The binder covered a surface of helices, strands and loops on a PRC-barrel domain-containing protein from Deinococcus, where hydrophobic side chains lay among charged ones. All structures and binding effects described here were computed, and none was measured in a laboratory.

Target sequence: MPDQTSSESTVWASELMGALVRTDEGGQVARVTGLVMFPPHGVVALQVQPVGAAEPPHTHGQARVLLFDAALGYVPGEVRVASADDVVPAFKLPTLLSRLSSTTLPQLGSPVRTTGGKQVGFLWDVCVDRFTGELRQYRIGSTWIPDPGDRGVLISSRLWSCTAGELTMPEEDAALVLDLLGQLSRPA

Starting binder, a 65-residue minibinder: MKRKRSKFRKLLEKYGDKFEKIFEKFLKELDKAAKSGDTEAIRKAISEFFKRKKKLKKSIRKALE

The predicted pose of the binder on its target:
Amino acid sequence: MPDQTSSESTVWASELMGALVRTDEGGQVARVTGLVMFPPHGVVALQVQPVGAAEPPHTHGQARVLLFDAALGYVPGEVRVASADDVVPAFKLPTLLSRLSSTTLPQLGSPVRTTGGKQVGFLWDVCVDRFTGELRQYRIGSTWIPDPGDRGVLISSRLWSCTAGELTMPEEDAALVLDLLGQLSRPA
Amino acid sequence: MKRKRSKFRKLLEKYGDKFEKIFEKFLKELDKAAKSGDTEAIRKAISEFFKRKKKLKKSIRKALE
């Protein structure tokens, strides 16, 4: 079953973190360092760091981005692009998009709360549609960093949103998720 | 096979232009909303971008069938 295309082709955000951005000829361009995502909708861009640049810490401020839709494809650990030119300096994007990605957008590890402000857990992972960039599911855990022995709770992203850099869950979903998280993280 | 790839590339170029226009509209709407401090306009701009993108991507997928 080589080269199988799924009708529900997805990739996890954690599988994209640290992924290598490569051209069709196999040239290595960059590595993924972050996602610019807008719950409940999708990923707009990837934050990336150029490969092979042993840059001093003082070169910060020339962040690079790859628009989600500029890539040819997404698989675990790899993002394919047509050209190195698809990776652009972040200042080429509107200032708002850059500011939103750095200060107000959720990241892996972001707190998850209810609309009423109750703490639910932390965002461990996000399932992303490879073709559209839509967020399909969230993986929520009880701790700040994913525990390898804990799978967390998978919840549909359809009705969730982002507020002040935190993922916001409707109250009706929270009771079940809190119960499942309590069972999974029950103290000894 | 080669003929399919040429047709595929031309289709992607055509829809690439359409996507660029959708993305530019998104950025303009987002920038305007941010300057006015209108958080509902920000959310609307994001929602409309994904809606337009989804419709375009559906058209591409159908054209490749």

The binder's first helix lay along target L67, L93, L96 and L100, and its second ran from target F38 and H41 toward D69 and the F131 loop. Every variant was made from the baseline, the best design up to that point, and compared with it.

## Variant 1: positions 43 and 57

R43->Q replaced a second-helix residue with no steady contact. K57->Q replaced a lysine that paired with target D69 and met F131, including a backbone hydrogen bond. The binder was predicted to bind about as before, so neither mutation was kept. Q43 grazed target C162 and Q57 rested against T132, suggesting that the lysine's salt bridge was dispensable.

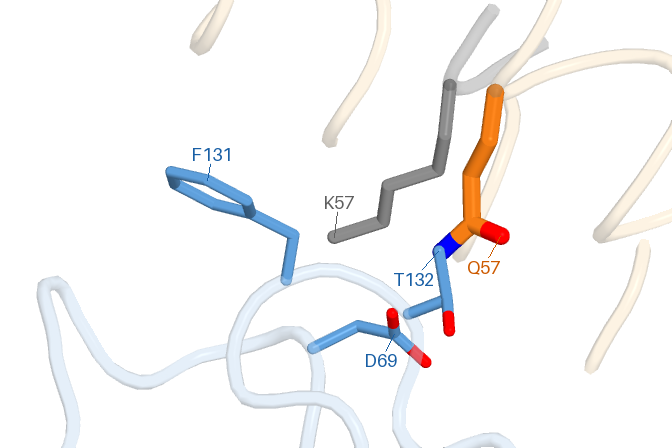
K57->Q beside target D69, F131 and T132, with the old side chain gray, the new one orange and target residues blue. In every panel, a dashed line is a polar contact in that particular model; the text counts only contacts that most of the models share.

## Variant 2: positions 31, 34, 54 and 57

D31->E and A34->I changed first-helix residues touching target L96, D31 only lightly. K54->R changed the partner of target E134, and K57->Q again changed that of D69. The prediction was enhanced binding, and all four entered the baseline. E31 lay against target L96, I34 reached L96, R99 and L100, R54 kept the salt bridge, and Q57 hydrogen-bonded to the T132 backbone. Fuller coverage of the target's leucines plausibly helped, though no mutation was isolated.

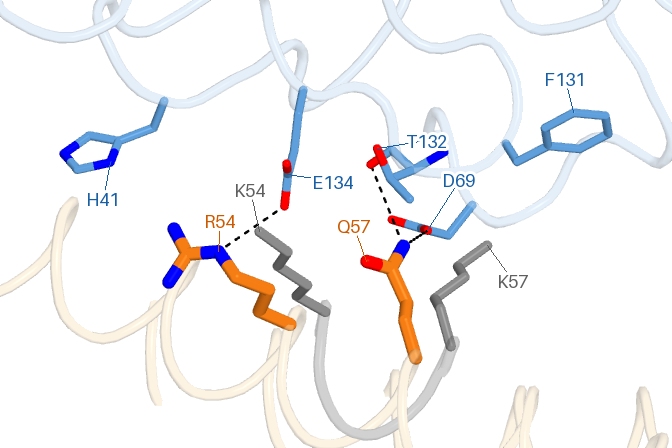
K57->Q and K54->R with target H41, D69, F131, T132 and E134.

## Variant 3: position 47

S47->D replaced a second-helix serine that just brushed target H41. The computed verdict was a gain, and the mutation was kept. D47 hydrogen-bonded to H41, as did binder R54. The gain belonged to this mutation alone, probably because the carboxylate gave the histidine a well-placed polar partner.

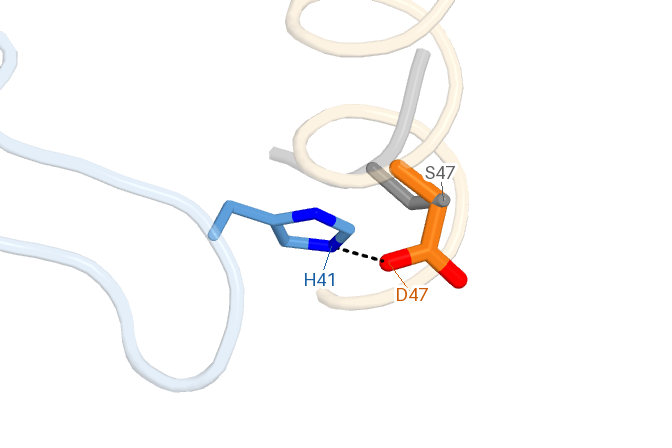
S47->D beside target H41.

## Variant 4: positions 24 and 53

E24->L changed a first-helix residue without a steady partner. K53->V changed a second-helix lysine that formed a salt bridge with target D69 and a hydrogen bond to the T132 backbone. The model estimated greatly diminished binding, and the baseline stood. The binder could not be placed reliably. Valine can make neither of the lysine's polar bonds, which made K53->V the likelier cause.

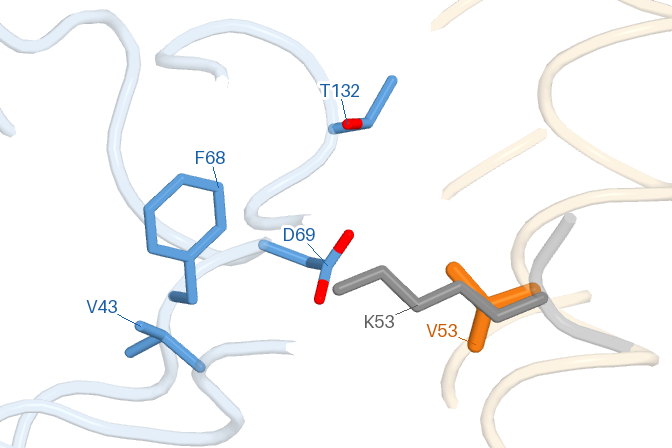
K53->V with target V43, F68, D69 and T132.

## Variant 5: positions 8 and 28

F8->K and K28->D altered first-helix residues that had no lasting contact with the target. The predicted hold was essentially unchanged, and neither was retained. K8 remained unengaged, while D28 and binder E31 formed salt bridges with target K92. Exposed charge pairs compete with water, which may explain why they added so little.

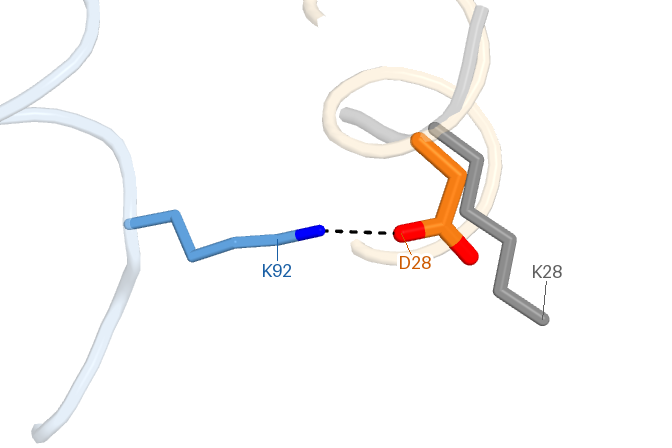
K28->D beside target K92.

## Variant 6: positions 46, 47 and 57

In the second helix, I46->Y, D47->E and Q57->W replaced residues that touched target F38, H41 and T132, respectively. In silico this was a downgrade, and it was dropped. Y46 spread over target F38, H41 and V44 and hydrogen-bonded to R99, while W57 covered F131 and T132. However, E47 hardly reached H41, and the binder shifted, separating its I34 from target L96 and its F50 from F38. The larger side chains may have displaced better contacts than they made.

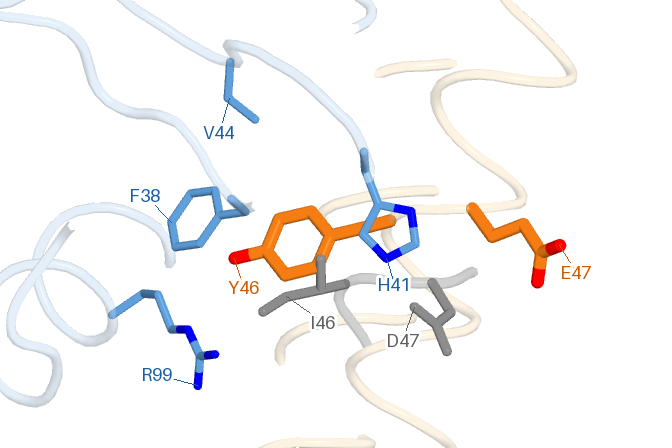
I46->Y and D47->E with target F38, H41, V44 and R99.

## Variant 7: positions 15, 19, 23 and 34

Y15->F and F19->H changed first-helix residues lying against target D69, to which Y15 also hydrogen-bonded. F23->M changed a contact with target L67, and I34->V one with L96 and L100. This binder was predicted to bind far less readily and was discarded. In a shifted pose, F15 lost contact, H19 hydrogen-bonded to target D69, M23 moved from L67 to D69, and V34 met P94 and L96. Reduced hydrophobic bulk probably unseated the helix.

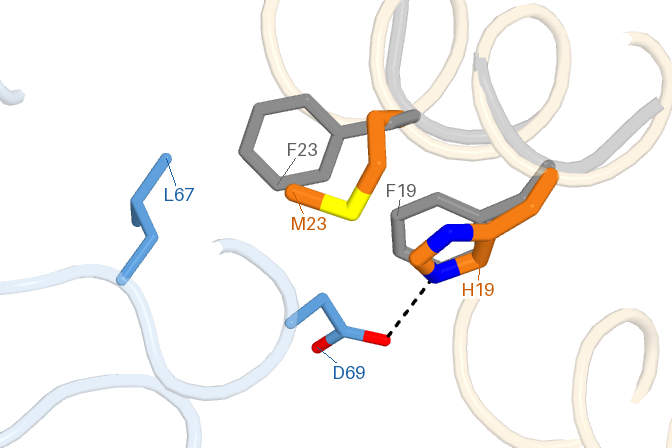
F23->M and F19->H with target L67 and D69.

## Variant 8: positions 19, 34, 47 and 53

F19->P and K53->E replaced partners of target D69. I34->F replaced a contact with target L96 and L100, and D47->W the hydrogen bond to H41. The prediction was sharply reduced binding, so nothing was carried forward. No dependable pose emerged. Proline disrupts helices and E53 would have faced another acid, but the two bulky aromatics could also have contributed.

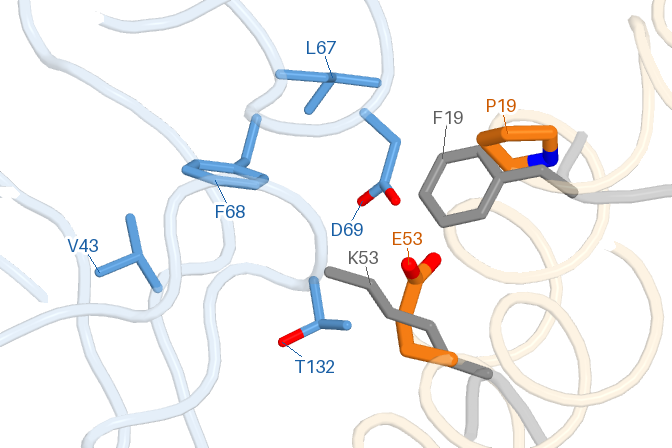
K53->E and F19->P with target V43, L67, F68, D69 and T132.

## Variant 9: positions 19, 27 and 31

Along the first helix, F19->L changed the ring against target D69, L27->Y a light contact with L93 and L96, and E31->Y a contact with L96. The computed result was a large loss, and the baseline stayed. The model found no trustworthy arrangement. The tyrosines may have crowded the target helix, or the ring at binder position 19 may have been missed.

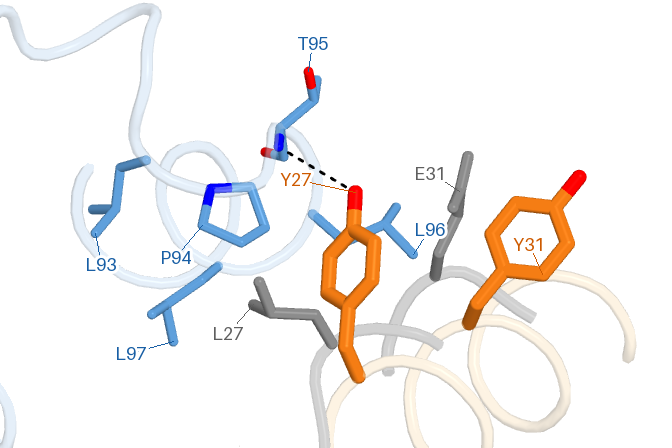
L27->Y and E31->Y beside target L93, P94, T95, L96 and L97.

## Variant 10: positions 9, 35 and 49

R9->K and K35->D changed first-helix residues with no steady partners, and F49->Y a second-helix ring that skimmed target V44. The model estimated improved binding, and all three joined the baseline. K9 paired with target D24 and touched L72 and A82, D35 paired with R99, and Y49 settled against V44. Binder F8 and L12 also reached target L72, although Y15 lost its hydrogen bond to D69. The gain may have come from extending the interface at both ends of the first helix.

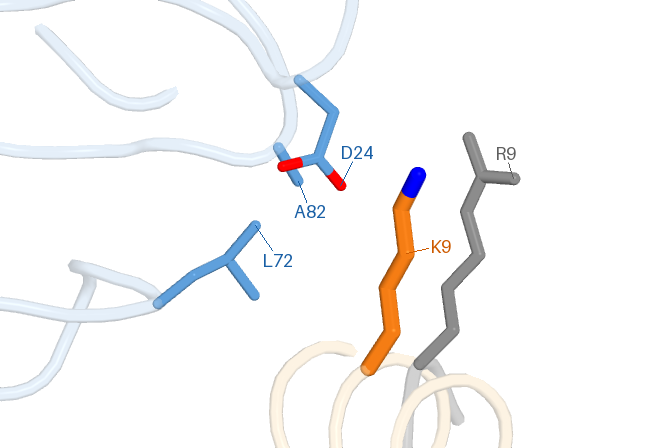
R9->K with target D24, L72 and A82.

## Variant 11: positions 23 and 24

F23->Y added a hydroxyl to the ring lying on target V44, L67 and L93, and E24->L replaced the unengaged glutamate beside it. The predicted hold tightened, and both were kept. Y23 retained those contacts and hydrogen-bonded to the target A90 backbone, while L24 met F91. Either could have helped, and leucine's tolerance here strengthened the suspicion against K53->V in variant 4.

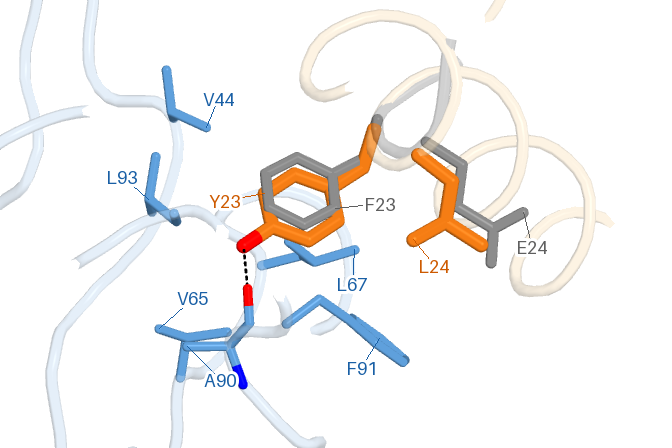
F23->Y and E24->L with target V44, L67, A90, F91 and L93.

## Variant 12: positions 23 and 50

Y23->L removed the ring on target V44, L67 and L93. F50->L removed the second-helix ring on target F38 and the stretch from H41 to V44. Computationally this was a severe downgrade, and it was set aside. No reliable complex was obtained. Leucine probably could not fill the space of these central aromatics, though their separate effects remained unknown.

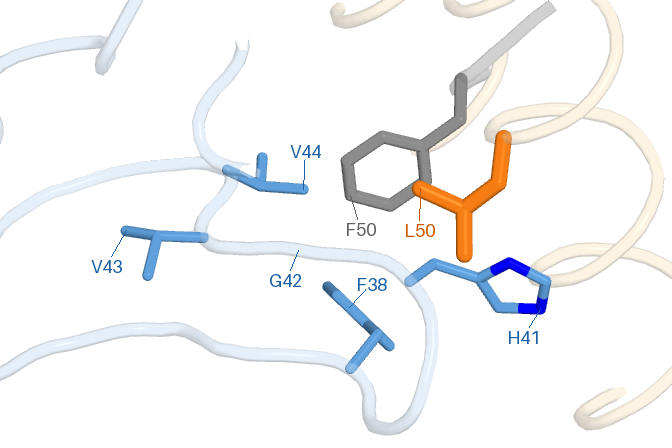
F50->L with target F38, H41, G42, V43 and V44.

## Variant 13: positions 5, 23 and 36

R5->Y replaced an N-terminal loop arginine that paired with target D24 but sat near the like charge of R80. Y23->F removed the hydroxyl bonded to target A90, and S36->A changed a first-helix residue without steady contacts. Predicted binding was much as before, so the baseline remained. Y5 hydrogen-bonded to target D24, F23 kept the hydrophobic contacts, and A36 stayed unengaged. The hydroxyl at position 23 seemed optional, unless opposing effects cancelled.

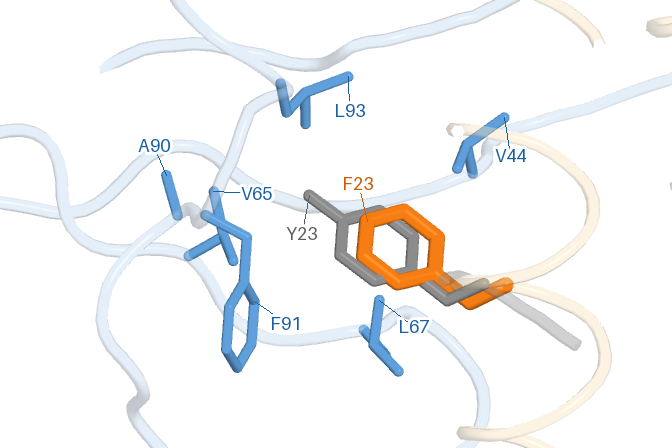
Y23->F with target V44, L67, A90, F91 and L93.

## Variant 14: positions 5, 8, 20 and 23

R5->Y and Y23->F were repeated, again replacing partners of target D24 and A90. They came with F8->K, at a contact with target L72, and E20->L, where glutamate grazed L67 and F91. The prediction was stronger binding, and all four were adopted. Y5 now lay against target L72, G73 and R80, K8 hydrogen-bonded to the L72 backbone, L20 met L67, and F23 stayed seated. Comparison with variant 13 pointed toward K8 or L20, perhaps acting together with the repositioned Y5.

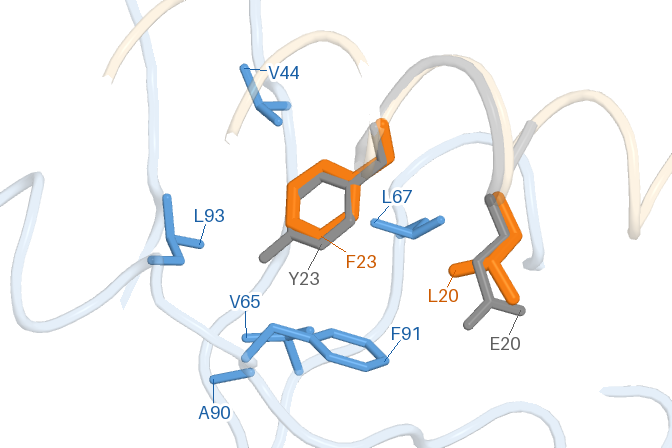
Y23->F and E20->L with target V44, L67, A90, F91 and L93.

## Variant 15: position 23

F23->Y alone restored the hydroxyl to the ring on target V44, L67 and L93. The computed verdict was no real change, and phenylalanine stayed. Y23 regained the hydrogen bond to the target A90 backbone, so that bond apparently added little. By inference, L24 was the likelier source of the gain in variant 11.

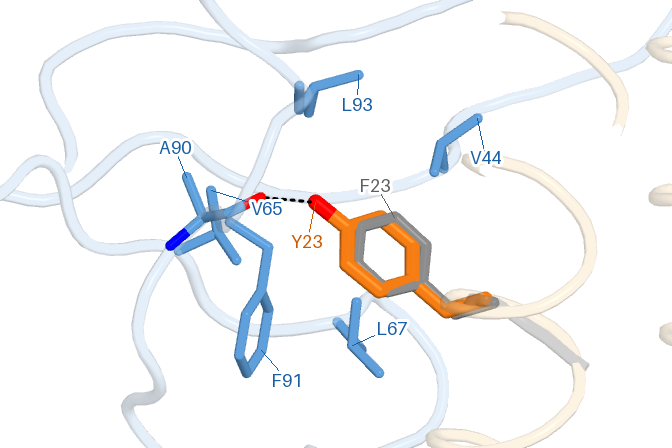
F23->Y with target V44, L67, A90, F91 and L93.

## What the target wanted

The best design was variant 14, predicted to bind far better than the start and with a confidently modelled interface.

Final sequence: MKRKYSKKKKLLEKYGDKFLKIFLKFLKELEKAIDSGDTEAIRKAIDEYFKRKRKLQKSIRKALE

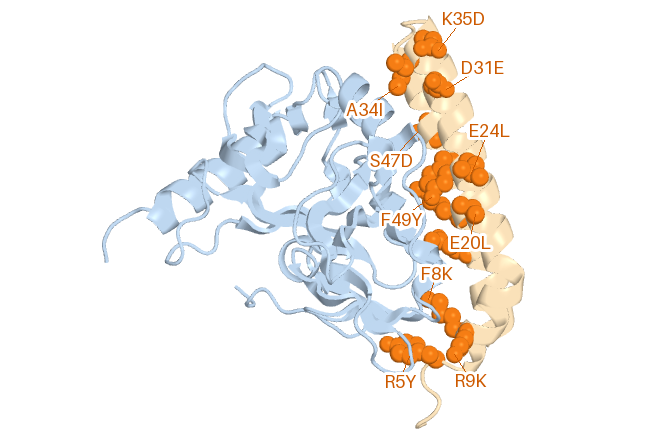
The final complex, with the target pale blue, the binder pale orange and side chains differing from the start as orange spheres.

The predictions favored an aromatic center: phenylalanine or tyrosine at binder position 23 against target V44, L67 and L93, and binder F50 against target F38, H41, G42 and V44. Aliphatic residues flanked it, with binder L20 on target L67, L24 on F91, and L27, L30 and I34 along the helix bearing L96 and L100. Binder Y49 added cover for target V44.

Among polar contacts, they favored binder K53 facing target D69 and the T132 backbone, and D47 facing target H41, the only gain traced to a single mutation. At the edges, binder K9 and D35 complemented target D24 and R99, while Y5 and K8 engaged target L72.

The predictions argued against replacing binder F19 or K53, giving up the rings at 23 and 50, or putting large aromatics at 27, 31, 34, 46, 47 or 57, although all these warnings came from combined mutations. An extra salt bridge or hydrogen bond did not by itself guarantee better predicted binding.